# Side-chain swaps in a minibinder against a bacterial winged helix DNA-binding protein

Target sequence: MAKYDFDKIIHERARLLILIYLASSNQQKVSFTDLKENLDMTSGNLSVQLTNLEQAGYIRSQKSFQSKKPVTNVSLTPEGVAALKKYMLEMEALINTFKNLEP

Starting binder: SEKEKIKEALKEAKEIYAEGKKVLKELQEGEEGAVEKGKKVIAKMQKMLRELLVLVYKEAYGEELADDELEGADVLDMLIAAVEKLKKKQQ

A model of the two together, with the target as the first chain:
């Protein structure tokens, strides 16, 4: 733990996938339905993961209307972007540490 | 040998990480199929971390990681602990 401090909220497989997908959207709004379908998640599981990410401050949810239907849109916060970048850098550093363990 | 297996796993982990950075760029550019590539890279990395844990644990502690411990493991925490243990042995 002393050398690495991986964010356990980000390390979870579903949440990591959500964050990577949102980061790829170039700040465009991503709907709950888009996330569910593209990531092949149930509505219940996706809702739980988004709640965890929002409580951590890494995403923001906003209700709106699209073609007169209610839509929940999700986006990364600046804090979420920074946390994801930090996570990726720590993973790279861990992999480099393994190189030093080879004789 | 076990040391050779660790070498191959480390080489593969480096390649998977590089693939991940490439896929992230493809996702940011909106390339078709990038989401599916991203899912595969995440799965490959998580599988590789489990394989590294088994190998590094054996080298660090001199014993096999039990199957029930691996099944319930926080792979990343255990891998970090095993890496730190091994670094102390090699100092």
């Amino acid at each position: 733990m002393a050398k690495y401090d991986f964010d356990k909220i980000i390390h979870e497989r579903a949440r990591l996938l959500i964050l990577i997908y949102l980061a790829s959207s170039n700040q465009q709004k991503v709907s709950f339905t888009d996330l569910k379908e593209n990531l092949d998640m149930t509505s219940g599981n996706l809702s739980v993961q988004l709640t965890n990410l929002e409580q951590a401050g890494y995403i923001r949810s906003q209700k709106s209307f699209q073609s007169k239907k209610p839509v929940t849109n999700v986006s990364l916060t600046p804090e979420g972007v920074a946390a994801l970048k930090k996570y990726m850098l720590e993973m790279e550093a861990l992999i480099n540490t393994f190189k030093n363990l080879e004789p | 040998s076990e040391k050779e297996k660790i070498k191959e796993a480390l080489k593969e982990a480096k390649e998977i990480y590089a693939e991940g950075k490439k896929v992230l760029k493809e996702l940011q550019e909106g390339e078709e199929g990038a989401v599916e590539k991203g899912k595969k890279v995440i799965a490959k990395m998580q599988k590789m971390l489990r394989e590294l844990l088994v190998l590094v644990y054996k080298e660090a502690y001199g014993e096999e990681l039990a199957d029930d411990e691996l099944e319930g493991a926080d792979v990343l925490d255990m891998l970090i602990a095993a890496v730190e243990k091994l670094k102390k042995k090699q100092q």

Every structure and outcome here is computed, and none is measured.

## K39W/I42Y

Predicted affinity is lower, and the starting binder remains the baseline. Its helix 2 residues K39 and I42 both rest on target L17, with K39 also hydrogen-bonding to the backbone of target N38. The mutant has no reliable bound model, perhaps because the aromatic rings crowd this surface.

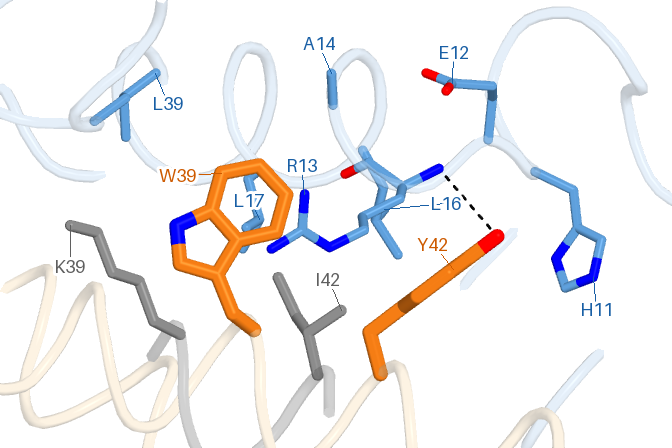
K39W/I42Y near target L16, L17 and L39, with old side chains gray, new ones orange and target residues blue. Each close-up shows one of several predicted models, with close polar atoms joined by dashes; the text counts only contacts that most of the models share.

## L79N/I80M

This pair is predicted to be damaging. On binder helix 4, L79 meets target F98, and I80 meets target Y4 and F6. The mutant cannot be placed with confidence. Polar asparagine may suit an aromatic neighbor poorly, though neither swap is tested alone.

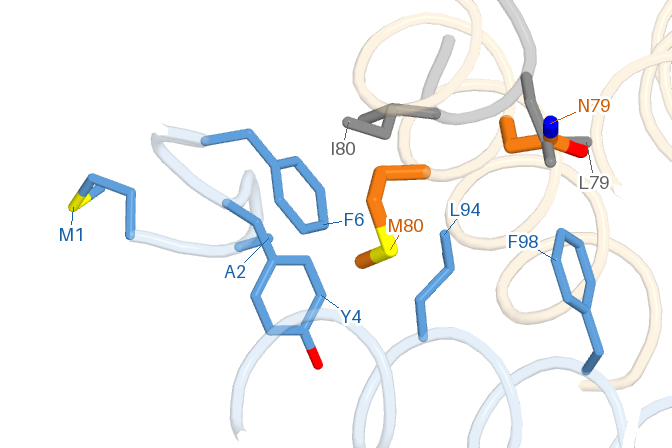
L79N/I80M beside target Y4, F6 and F98.

## L24M/K87Q

The mutant is superior by the score and becomes the baseline. On binder helix 1, L24 has no steady partner, whereas M24 grazes target I20, S24 and M88. Binder K87 packs against target L101, which Q87 only brushes. Methionine's reach may help, but contacts also shift elsewhere, leaving the cause unclear.

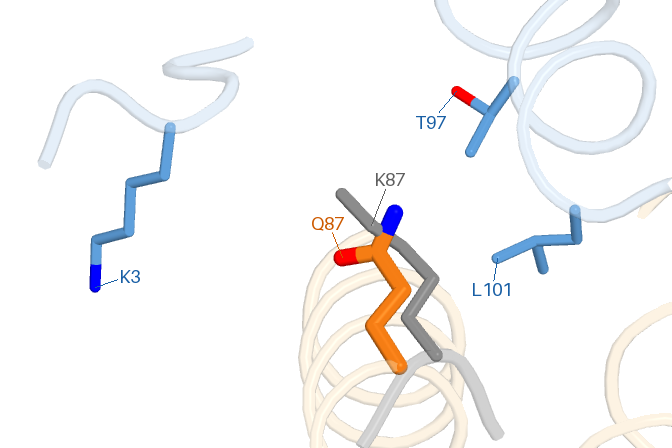
K87Q near target T97 and L101.

## K14Q/V83L

Predicted affinity is much lower, so the baseline stays. Binder K14 lies on target I95, near the like charge of target K99, while binder V83 touches target T97 and F98. Both swaps look mild, yet no trustworthy complex emerges, and the old contacts do not explain why.

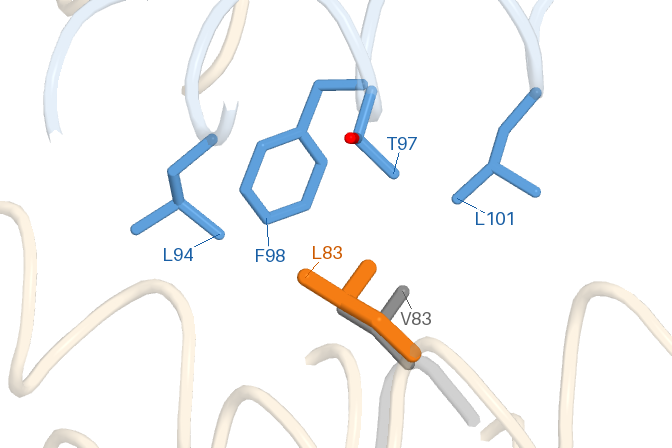
V83L among target L94, T97, F98 and L101.

## L10V/I42L

These swaps are predicted to be severely damaging. In the baseline, L10 covers target I95 and F98, and I42 fits against target R13, L16 and L17. The mutant's placement is uncertain. Both positions stay hydrophobic, so shape may matter.

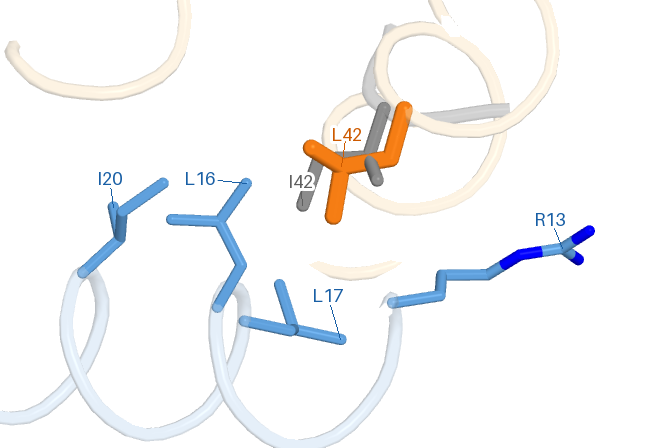
I42L beside target R13, L16, L17 and I20.

## K39L/E84Q

By the score, this mutant is inferior. Binder K39 packs against target L17 and L39 and now hydrogen-bonds to the latter's backbone, while binder E84 skims target K3. No dependable complex is predicted. A leucine side chain cannot donate a hydrogen bond, which may contribute.

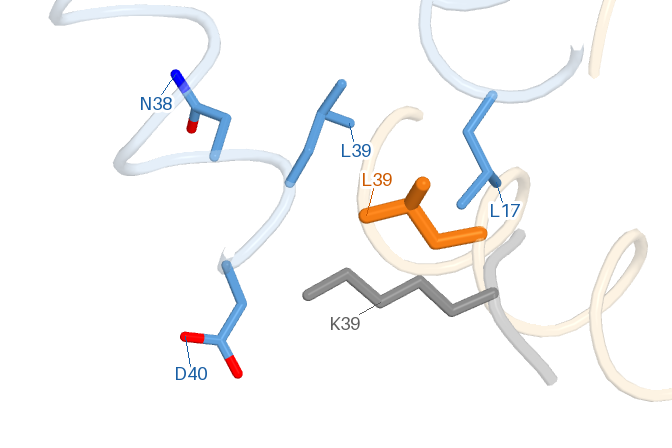
K39L near target L17, N38, L39 and D40.

## K14Q/M45K/V83L

Predicted affinity is far lower, again without a credible bound model. Binder M45, on helix 2, touches target I95, so lysine would put a charge against a hydrophobic side chain. However, K14Q/V83L fares badly without it, so M45K cannot be singled out.

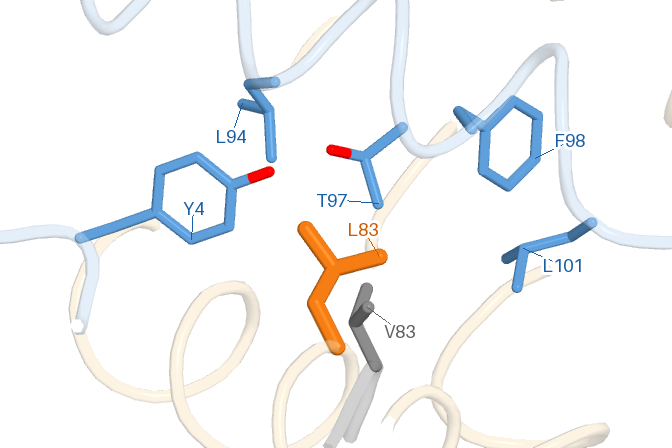
V83L near target T97, F98 and L101.

## K39M/M45N/L49M

This combination is predicted to be highly damaging. The original helix 2 residues contact target L17 and L39, I95, and M91, respectively, and the mutant finds no convincing placement. Losing the lysine's amine or making position 45 polar could each be costly.

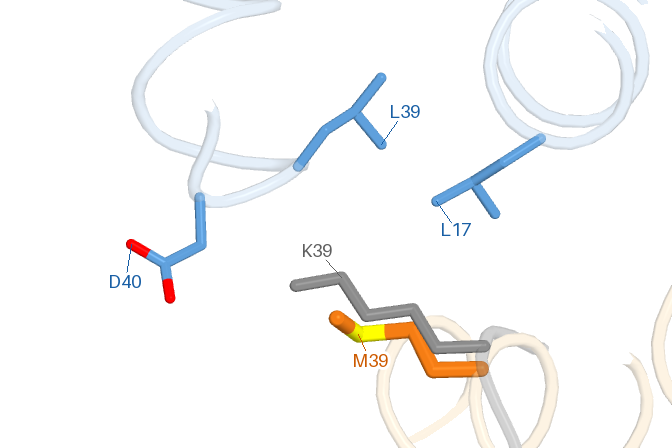
K39M near target L17, L39 and D40, with the mutant laid onto the earlier design's pose.

## Q28K/G38L/V83L

Predicted affinity is much higher, and all three swaps enter the baseline. Binder G38 hardly reaches target L17, but L38 packs against both it and target I20, plausibly filling a hydrophobic gap. Binder K28 keeps the glutamine's contact with target S24, and L83 holds target T97 while easing off F98. Evidently V83L can belong to a favorable combination.

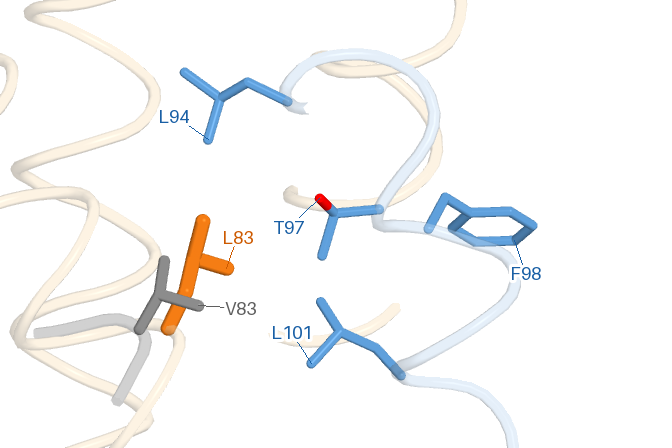
V83L beside target L94, T97, F98 and L101.

## L10I/L27T/V35S

The mutant is markedly inferior by the score. Baseline L10 touches target F98, while L27 and V35 flank target Y21. With no reliable model of the mutant, one possibility is that small polar side chains cover that tyrosine poorly.

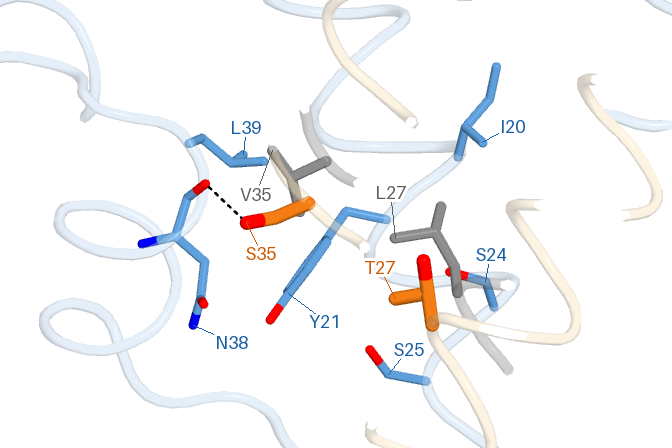
L27T/V35S around target Y21, S24 and L39.

## L10T/K14Q

This pair is predicted to be advantageous and is carried forward. Binder T10 retains the leucine's contact with target F98 and adds target I95 and K99. Binder Q14 stays on target I95 and turns the lysine's packing against target N96 into a hydrogen bond. Removing a positive charge near target K99 may also help, although K14Q's earlier showings suggest that context matters.

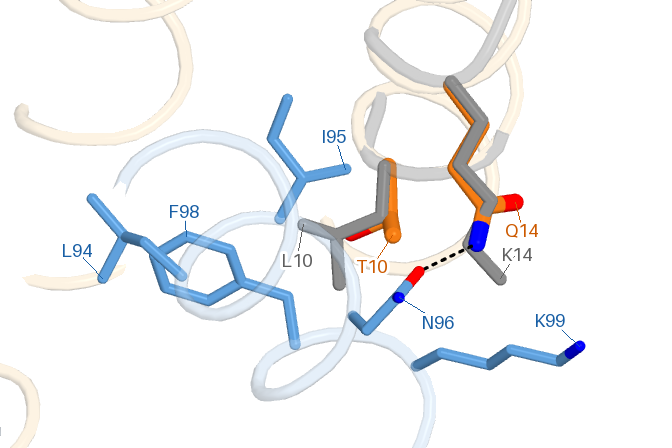
L10T/K14Q beside target I95, N96, F98 and K99.

## A13S/L79F

Predicted affinity is sharply lower. Binder S13 touches target I95 as alanine does, and F79 adds target L94 to the leucine's contact with F98. The contacts alone do not account for the drop, but a hydroxyl against isoleucine or an oversized ring could be responsible.

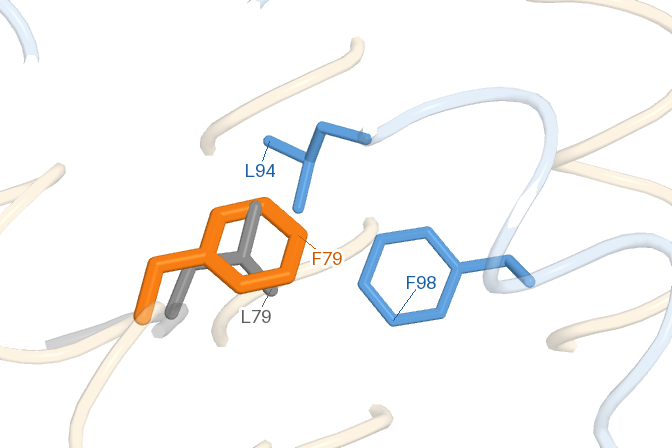
L79F against target L94 and F98.

## L27H/L49F

The score ranks this mutant as inferior. Binder H27 keeps the leucine's neighbors and gains hydrogen bonds to target S24, while F49 extends from target M91 to I95. Elsewhere, binder K28 loses its backbone hydrogen bond to target N26, and binder V35 leaves target L39. These losses may offset the gains.

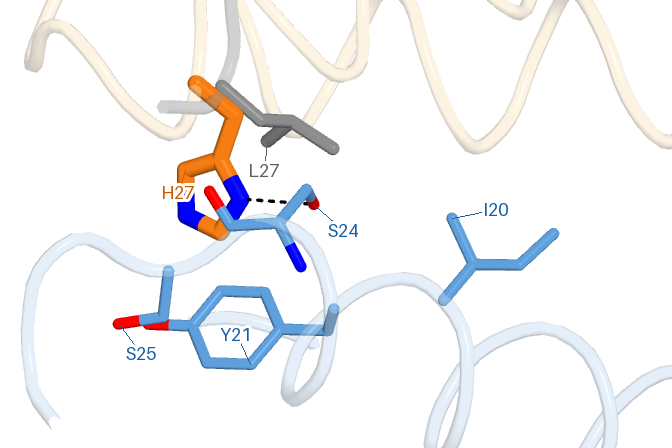
L27H near target Y21, S24 and S25.

## Y17L/Q90M

Predicted affinity is higher, making this the new baseline. Binder L17 keeps the tyrosine's packing on target E92 and I95 but gives up target M88 and M91, including a hydrogen bond to the M88 backbone. Binder M90 trades a hydrogen bond to the backbone of target L101 for packing on that residue, and binder M24 settles against target M88. Nonpolar contact may serve better here than hydrogen bonds, which compete with water.

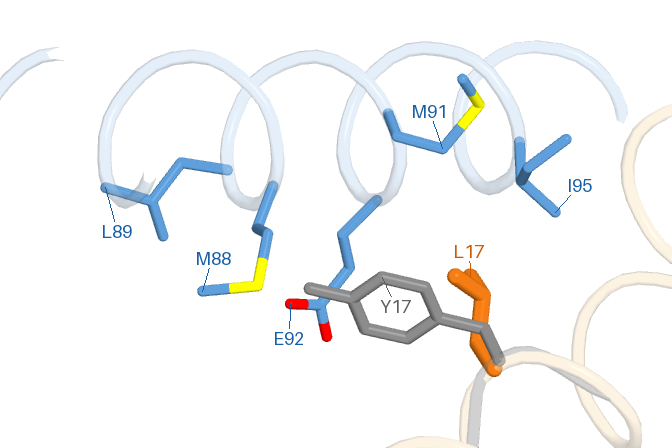
Y17L beside target M88, M91, E92 and I95.

## K7L/L38F

The prediction is that these swaps are strongly damaging. Binder position 7 stays marginal, brushing target F98 instead of E102. Binder F38 keeps target I20 but loses the leucine's contact with target L17, and binder Q46 slips off target H11. A rigid ring may fit this patch less well than leucine.

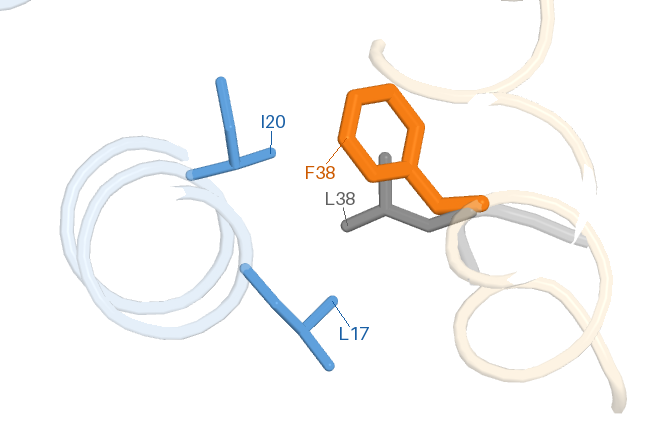
L38F near target L17 and I20.

## I6Q/L49F

Predicted affinity is lower. Binder position 6 remains peripheral, while F49 spreads from target M91 to F6, H11 and L94. Meanwhile, binder Q14 loses its hydrogen bond to target N96, and binder M24 and L79 part from target I20 and F98. Both L49F mutants shed contacts elsewhere, hinting that the ring displaces its surroundings.

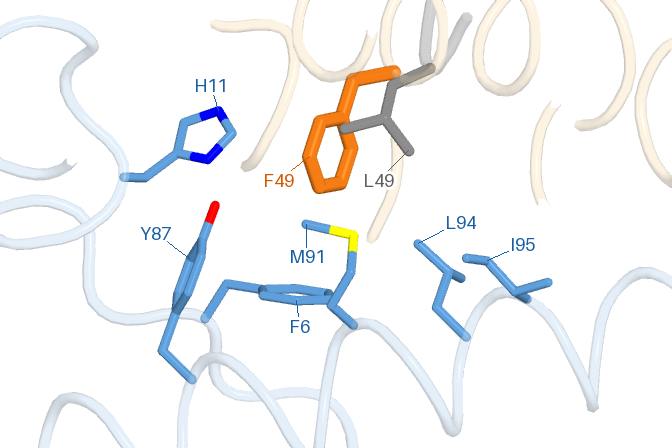
L49F among target F6, H11, M91 and L94.

## L76S/I80V

This mutant is far inferior by the score. Binder S76 keeps target F6 but loses the leucine's contact with target H11, which binder Q46 also stops packing against. Binder V80 still meets target Y4 and F6. The smaller side chains probably leave this aromatic patch underfilled.

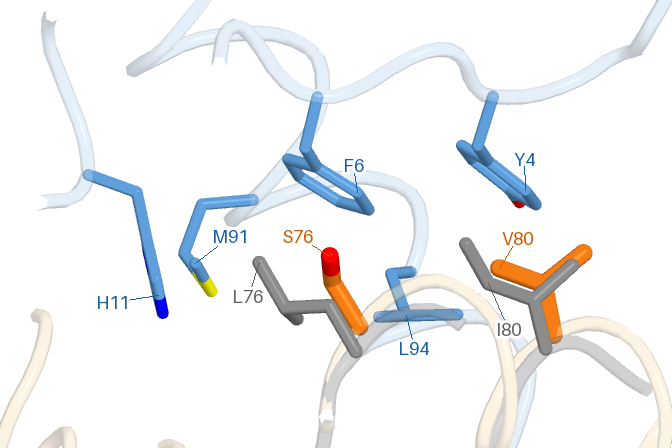
L76S/I80V beside target Y4, F6 and H11.

## The resulting design

The best design carries L10T, K14Q, Y17L, L24M, Q28K, G38L, V83L, K87Q and Q90M. Its interface is confidently modelled, and its predicted affinity is much higher than the starting binder's.

Final binder: SEKEKIKEATKEAQEILAEGKKVMKELKEGEEGAVEKLKKVIAKMQKMLRELLVLVYKEAYGEELADDELEGADVLDMLIAALEKLQKKMQ

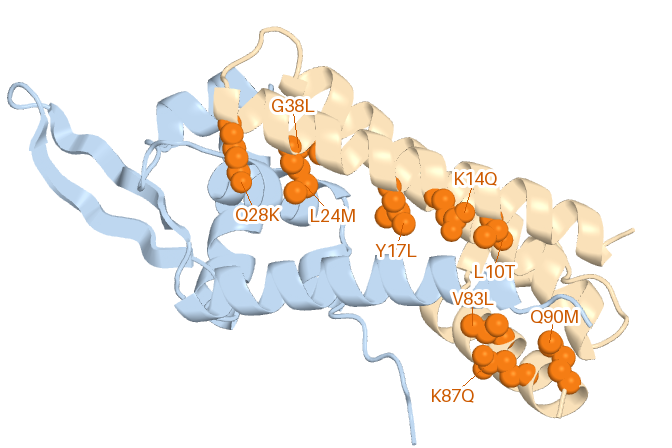
The final complex, with the target pale blue, the binder pale orange and the changed side chains as orange spheres.

## What the target wants

The predictions favor mostly aliphatic side chains on the target's hydrophobic surfaces. Binder M24, L27, V35, L38 and I42 cover the stretch around target L16, L17, I20 and Y21. Binder T10, A13, L17, L49, L52, V56 and L79 line the target helix bearing M91, I95 and F98, with binder L83, L86 and M90 meeting target L101. Binder L76 and I80 cover the patch formed by target Y4, F6 and H11.

Polar side chains are favored where they have partners. Binder Q14 hydrogen-bonds to target N96, and binder K39 and Q46 to the backbone of target L39 and H11. Salt bridges join binder K21 to target E92, and binder D74 and D77 to target K8.

The predictions argue against new aromatic rings at binder positions 38, 39, 42, 49 and 79, against replacing K39, and against polar residues at 13, 27, 35, 45, 76 and 79. Because every mutant combines swaps, these remain inferences about individual positions. Overall, the models favor filling gaps with moderately sized side chains that preserve neighboring contacts.